# Reviewing a minibinder against a plant TOG domain

The binder covers a mostly helical face of a TOG domain-containing protein from flowering plants (Mesangiospermae), where hydrophobic side chains lie among lysines and arginines. The binder has 63 residues and two helices. Nothing here has been assayed: all structures and effects on binding are model predictions.

Target sequence: MTAADIFKAYGERIVDTMDPMLLQLLLKSSQDKRFVCEAAERSLTAMTTWVSPALLLPKLQPYLKNRNPRIRAKASMCFSRSVPNLGADGIQEYGLEKLIQIAASQLSDQLPESREAARALIVELQTVHDKKSTVATGENPEETTTTTASSWEQFCQSKLSPLSAQAVLRVTNAAPRGDDGLLLGS

Starting binder sequence: SLMMRYILQQLELIRKRVKVIVDFVDLDEAGEASDEDEREAEREAYRLLRQLDEVIEAAKRAQ

Folding the sequences together gives this model.
Amino acid sequence: MTAADIFKAYGERIVDTMDPMLLQLLLKSSQDKRFVCEAAERSLTAMTTWVSPALLLPKLQPYLKNRNPRIRAKASMCFSRSVPNLGADGIQEYGLEKLIQIAASQLSDQLPESREAARALIVELQTVHDKKSTVATGENPEETTTTTASSWEQFCQSKLSPLSAQAVLRVTNAAPRGDDGLLLGS
Amino acid sequence: SLMMRYILQQLELIRKRVKVIVDFVDLDEAGEASDEDEREAEREAYRLLRQLDEVIEAAKRAQ
Repeated sequence: MTAADIFKAYGERIVDTMDPMLLQLLLKSSQDKRFVCEAAERSLTAMTTWVSPALLLPKLQPYLKNRNPRIRAKASMCFSRSVPNLGADGIQEYGLEKLIQIAASQLSDQLPESREAARALIVELQTVHDKKSTVATGENPEETTTTTASSWEQFCQSKLSPLSAQAVLRVTNAAPRGDDGLLLGS
Repeated sequence: SLMMRYILQQLELIRKRVKVIVDFVDLDEAGEASDEDEREAEREAYRLLRQLDEVIEAAKRAQ
């Protein structure tokens, strides 16, 4: 049995086992009783560490639109933490378009934790896109025009509403701000 | 493998412990939880925290 076979069986089992409790873990992570919220947070962290993101992310997606903003924030944090675990190939397979649309919707969420998670996710997606685009640009460079939107900008404009694309591009077009980097990594 | 079987058995225990904690919170929110219910849930929560650390460390050693 290879490592991949073990990981697949492990991930599917834990997702199936925890699927009916995922909503409860997200809810309980905001509980006033410390032993409850600590157990829920640690369980969520373990789940995002050891469960295949290909299996976990679809289960988290509905909670990104939950009525309770605290549930949305915790789901956003778990979602954004898990996406890099897909790796660049996994992100492309899951759907870079789908992921940027999800992240864009969270940029205007009520709680700052949701917006921070969205910004972190957007930067990760840009990095993945730019690595693929750099290979393509190397074969067919089109950088000579001053009005040509970057490959990332064109992608965002083609896959998002105008308002969402503008919001995403503000995150990725923010240059590092000197020493303290206030918008760095947004 | 023996490591995979160990990890899967630990995950089932984790699921059961999480369920005890969740069930307690549901009772508590309904106003039906006793002090004994809360103490049991708290004990399970601390056991869960230790168990999560153990499972993570075991998985790291197995790669």

At the start, binder helix 1 runs from the target's I6 and Y10, past I14, M21 and L25, to V36 and the loop bearing Q31 and K33. Helix 2 returns across target F35, R42 and W50. Each variant is compared with the parent sequence, meaning the best design so far. Substitutions always refer to the binder.

## 1. I21F

I21F is computed to be strongly unfavorable, and the parent sequence stands. In helix 1, I21 rests against target V36, whereas the phenylalanine variant cannot be placed reliably on the target. The rigid ring may be too large for a space that suits an aliphatic side chain.

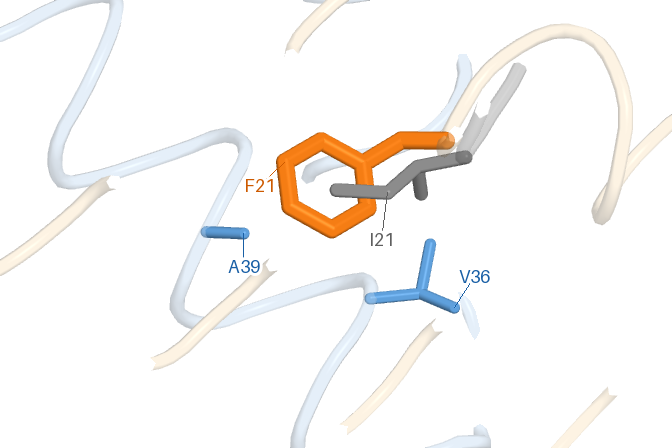
I21F beside target V36 and A39, with the old side chain gray, the new one orange and target residues blue. These views use one predicted model apiece and draw its polar contacts as dashes; some don't hold up in repeat predictions, and the text doesn't count them.

## 2. L49Q

L49Q is expected to help and is carried forward. The leucine in helix 2 lies against target R42; glutamine keeps that contact and adds target A39. A side chain with a nonpolar stem and a polar tip plausibly suits the edge of a charged residue better.

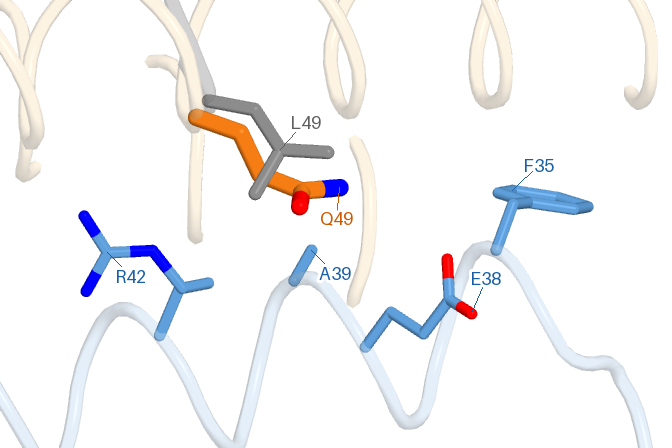
L49Q with target F35, E38, A39 and R42.

## 3. E12I and A45V

Together, E12I and A45V give a much poorer predicted binder, and both are dropped. E12 in helix 1 has no persistent target contact, while A45 in helix 2 grazes target F35 and A39. The variant has no dependable bound arrangement. Valine could crowd the interface, but this pairing cannot separate the two effects.

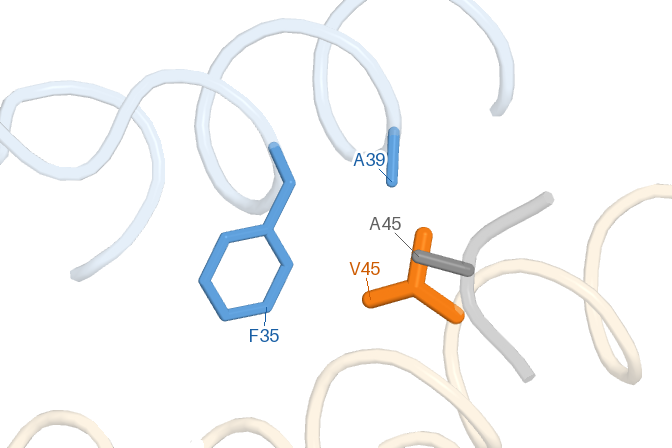
A45V near target F35 and A39.

## 4. I14T

The predicted effect of I14T is positive, so it joins the parent sequence. Position 14, in helix 1, exchanges contact with target W50 for target M21. Binder M4, I7 and L8 gain packing on target F7, W50 and I14 respectively, while binder E29 loses its hydrogen bond to target Q31. The smaller side chain may let the helix settle differently.

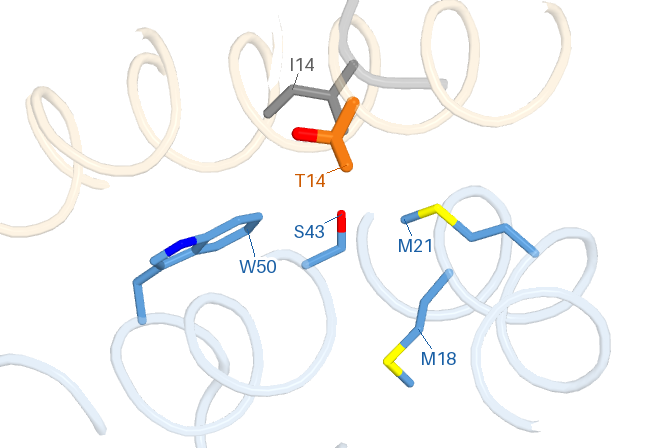
I14T among target M18, M21, S43 and W50.

## 5. E12I

Alone, E12I is expected to hurt and is not kept. In this parent sequence E12 touches target T17. Isoleucine loses that contact, and binder L11 loses target M21. The shorter, branched residue may lack the reach of glutamate.

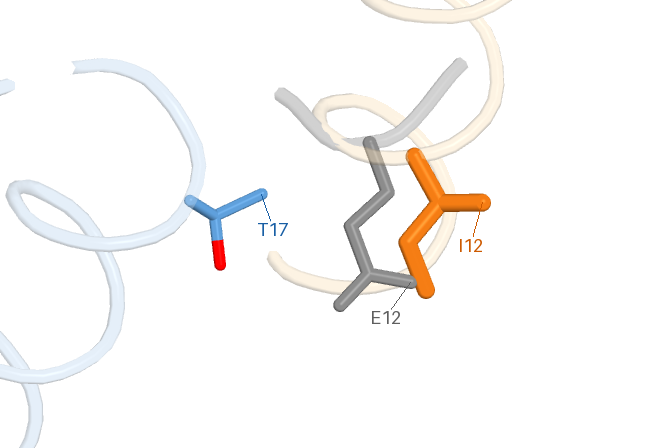
E12I next to target T17.

## 6. E42K

E42K leaves predicted binding about the same, and E42 stays. Both residues pack against target F35 from helix 2. Tolerance of the charge reversal suggests that the ring meets mainly their nonpolar stems.

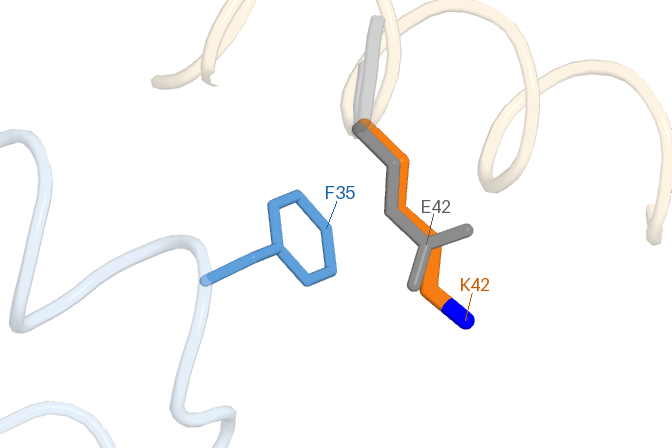
E42K alongside target F35.

## 7. Q10M

With Q10M, the design is less likely to bind, by the model, and the parent sequence is retained. Q10 in helix 1 brushes target W50, but methionine finds no lasting partner. Binder I7, L8 and L11 also lose target W50, I14 and T17 respectively. The added hydrophobicity seems to unsettle nearby packing without supplying any of its own.

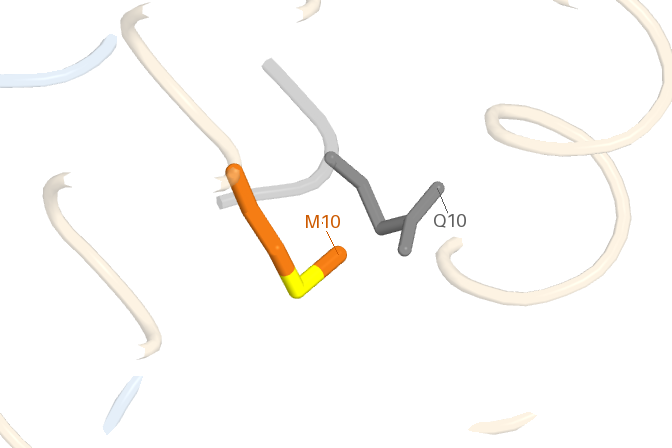
Q10M, with no target residue close enough to draw.

## 8. R15W

R15W is computed to be unfavorable and is set aside. Arginine in helix 1 contacts target T17 and M21, while tryptophan contacts M21, L25 and M47. Binder D26 gains a salt bridge to target K28, and binder L52 reaches target W50. However, binder L8 loses target I14, and binder L11 loses target T17 and M21. The bulky ring apparently makes its contacts at its neighbors' expense.

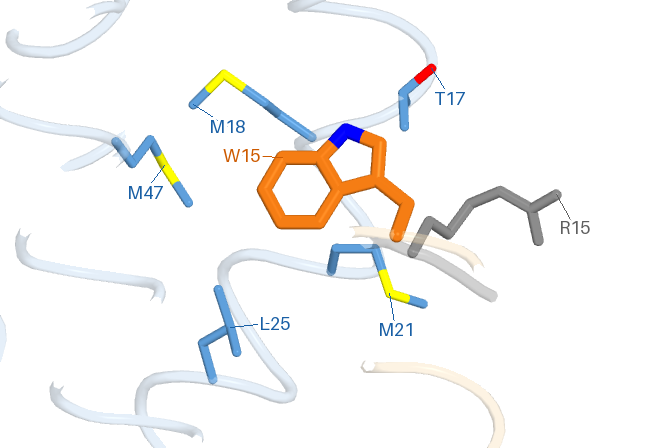
R15W with target T17, M18, M21, L25 and M47.

## 9. R17I

R17I yields a better predicted binder and enters the parent sequence. Arginine has no stable partner from this helix 1 position, and isoleucine only skims target A39 and S43. More changes nearby: binder V18 gains target Q24, and binder I21 gains target K28 and A40. Binder L8 gives up target R13, and E12 and R15 give up target T17. Removing a long, charged side chain may allow the middle of the helix to seat more closely.

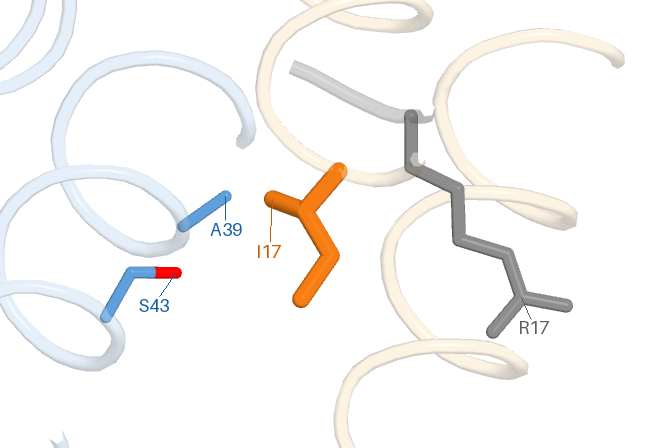
R17I facing target A39 and S43.

## 10. E12I

On the updated parent sequence, E12I is computed to be neutral and is not adopted. Neither residue holds a target contact, although binder V18 loses target M21. Glutamate no longer reaches target T17, which may explain why replacing it now costs so little.

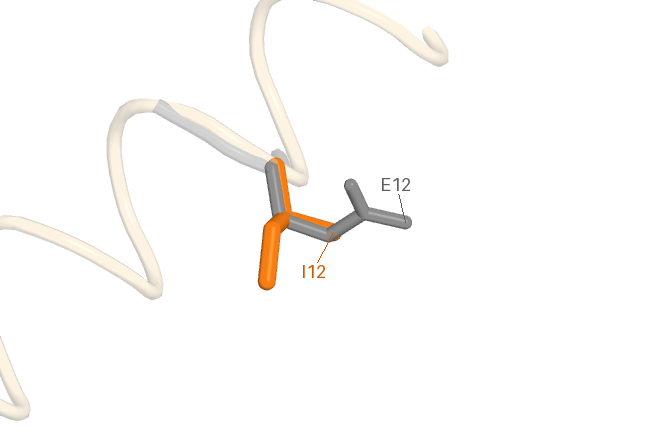
E12I, with no target residue within drawing range.

## 11. I17M and E42L

The predicted effect of I17M with E42L is strongly negative, and neither is kept. In the parent sequence, I17 lightly touches target A39 and S43, and E42 lies on target F35. The variant has no trustworthy docked structure. Methionine's length or leucine's branching could be responsible, but neither is tested alone.

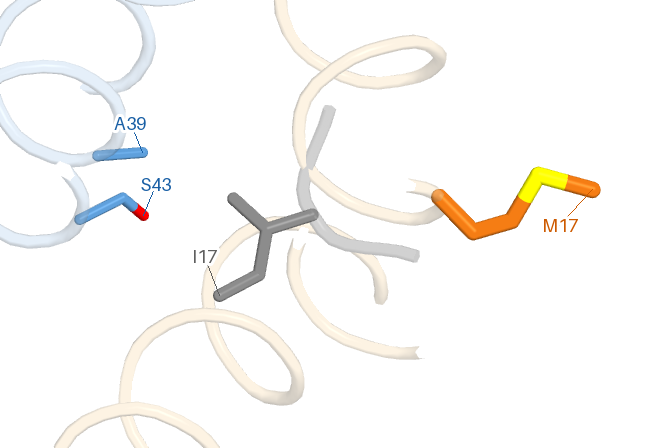
I17M near target A39 and S43, with the variant superimposed on the earlier design's pose.

## 12. L52Q

L52Q is expected neither to help nor to hurt, so L52 remains. Leucine in helix 2 makes only glancing contact with target A46. Glutamine is similarly loose against A46 and W50, while binder Y6 gains W50. So marginal a contact probably has little need for a hydrophobic residue.

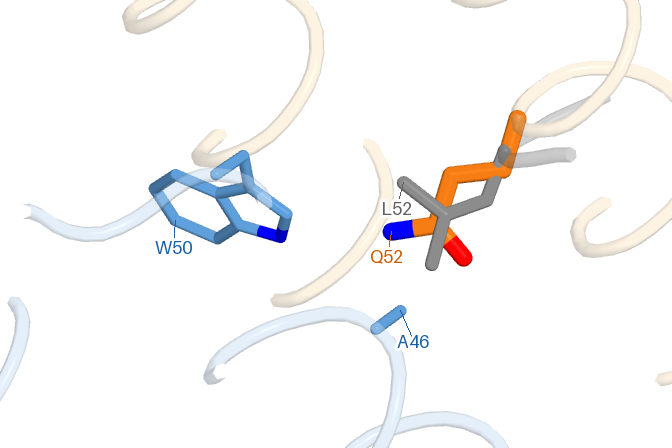
L52Q by target A46 and W50.

## 13. V25S

V25S is about as likely to bind as the parent sequence, by the model, and is not carried forward. Valine in helix 1 packs against target K28, Q31 and V36, whereas serine keeps only K28. The lost packing appears to matter little in this background.

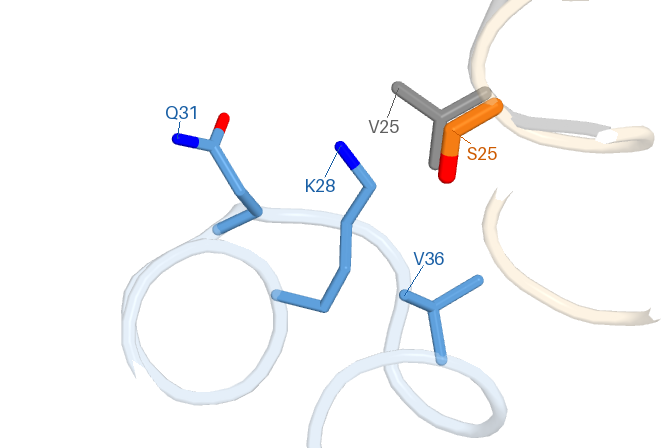
V25S with target K28, Q31 and V36.

## 14. I21M and A41L

I21M combined with A41L is expected to hurt substantially, and the parent sequence stands. Methionine keeps isoleucine's contacts with target K28, V36 and A40 and adds A39. In helix 2, alanine sits against target F35, but leucine scarcely meets it. Binder A45 gains F35, binder Q49 hydrogen-bonds to the backbone of target A39, and binder E38 loses packing on target K33. Extra bulk may disturb the fit around F35, though the contacts explain neither the size of the loss nor which substitution causes it.

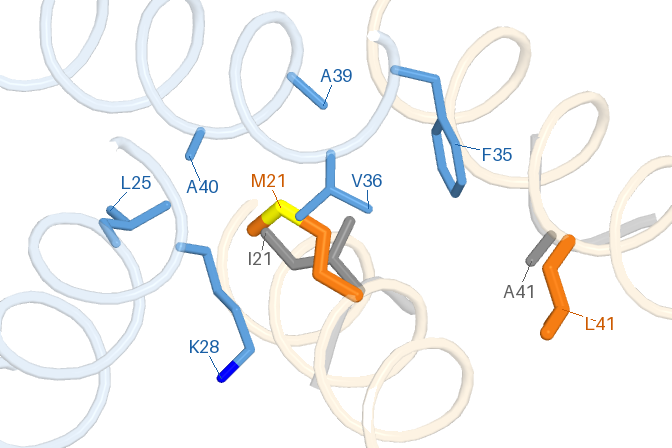
I21M and A41L among target L25, K28, F35, V36, A39 and A40.

## 15. T14L and F24I

T14L with F24I has essentially no predicted effect, and neither is retained. Leucine trades threonine's contact with target M21 for S43, M47 and W50. Further along helix 1, F24 spans target K33, F35 and V36, while isoleucine reaches only F35. Binder L11 gains target M18, and binder D28 forms a salt bridge with target K33. Gains and losses may cancel.

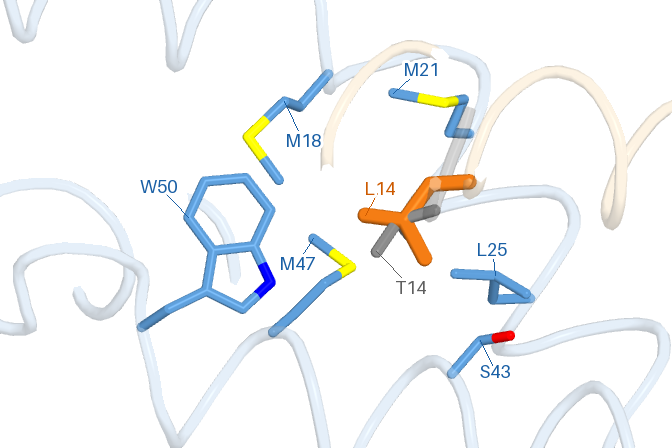
T14L with target M18, M21, L25, S43, M47 and W50.

## 16. T14I and E42K

T14I with E42K is computed to be favorable, and both pass into the parent sequence. The restored isoleucine keeps target M21 and adds S43 and M47, while lysine preserves the contact with target F35. Binder L11 gains target M47 and V51, and binder Y46 gains F35.

Fuller hydrophobic packing is a plausible cause, but E42K was neutral only in an earlier background, so neither substitution can take sole credit. The reversal of variant 4 suggests that the preference at position 14 depends on its surroundings, which now include I17.

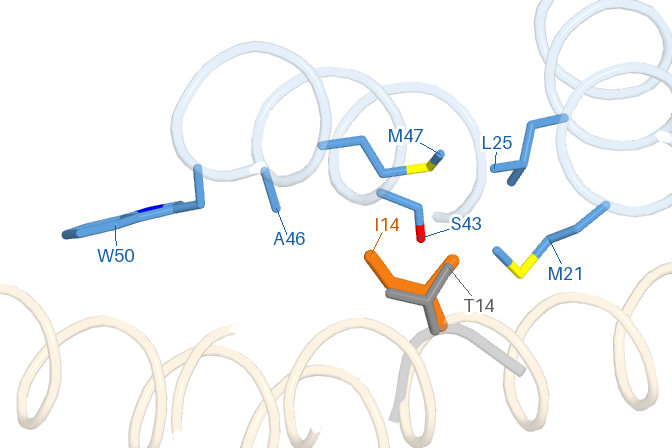
T14I among target M21, L25, S43, A46, M47 and W50.

## 17. V25T

V25T is a far poorer predicted binder and is discarded. Valine's contacts with target K28, Q31 and V36 vanish, and the binder shifts on the target. Even the distant binder M3 and I7 lose target W50, and binder L8 loses target Y10. Polarity alone is an inadequate explanation, since serine was tolerated in an earlier parent sequence. Why this similarly shaped residue is so disruptive remains unclear.

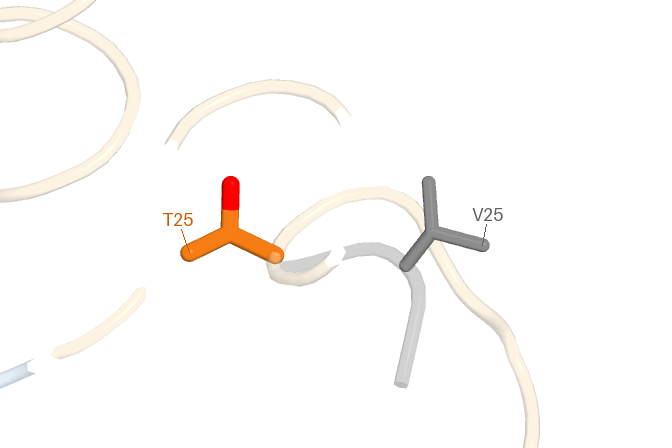
V25T, with the old binder superimposed on the new pose and no target residue close enough to draw.

## The resulting design

Variant 16 is the best overall. It differs from the start by R17I, E42K and L49Q, with position 14 back at isoleucine. It is a far better predicted binder than the starting design, and its interface is modelled with confidence.

Final binder sequence: SLMMRYILQQLELIRKIVKVIVDFVDLDEAGEASDEDEREAKREAYRLQRQLDEVIEAAKRAQ

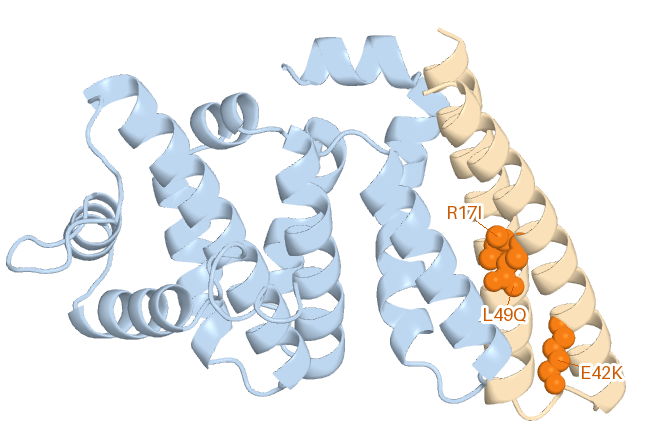
The final complex, with the target pale blue, the binder pale orange and the side chains that differ from the start as orange spheres.

## What the target asks of a binder

The predictions favor an aliphatic stripe along helix 1. Binder M4, L8 and L11 cover the patch around target Y10 and I14, with L11 extending to M18, M47 and V51. Binder I14 and V18 meet target M21, and binder I21 and V25 meet target K28 and V36. Isoleucine is preferred to arginine at 17, while the choice at 14 depends on context.

Target W50 is surrounded by binder M3, I7, Q10, I56, A59, K60 and Q63. Target F35 lies against binder F24, E38, A41, K42 and Y46, and position 42 accepts a long side chain of either charge. Polar residues suit the charged margins: glutamine is favored over leucine at 49, and binder E38 and D53 form salt bridges with target K33 and R42. Many of these positions were never varied, so their roles rest on modelled contacts alone.

The predictions argue against aromatic bulk at 15 or 21, methionine at 10 and threonine at 25, and show no benefit from isoleucine at 12. Enlarging A41 or A45, and introducing M17, M21 or L42, are suspect only on the evidence of paired substitutions. Overall, they favor side chains that preserve the packing of the whole helix over those that merely add contacts of their own.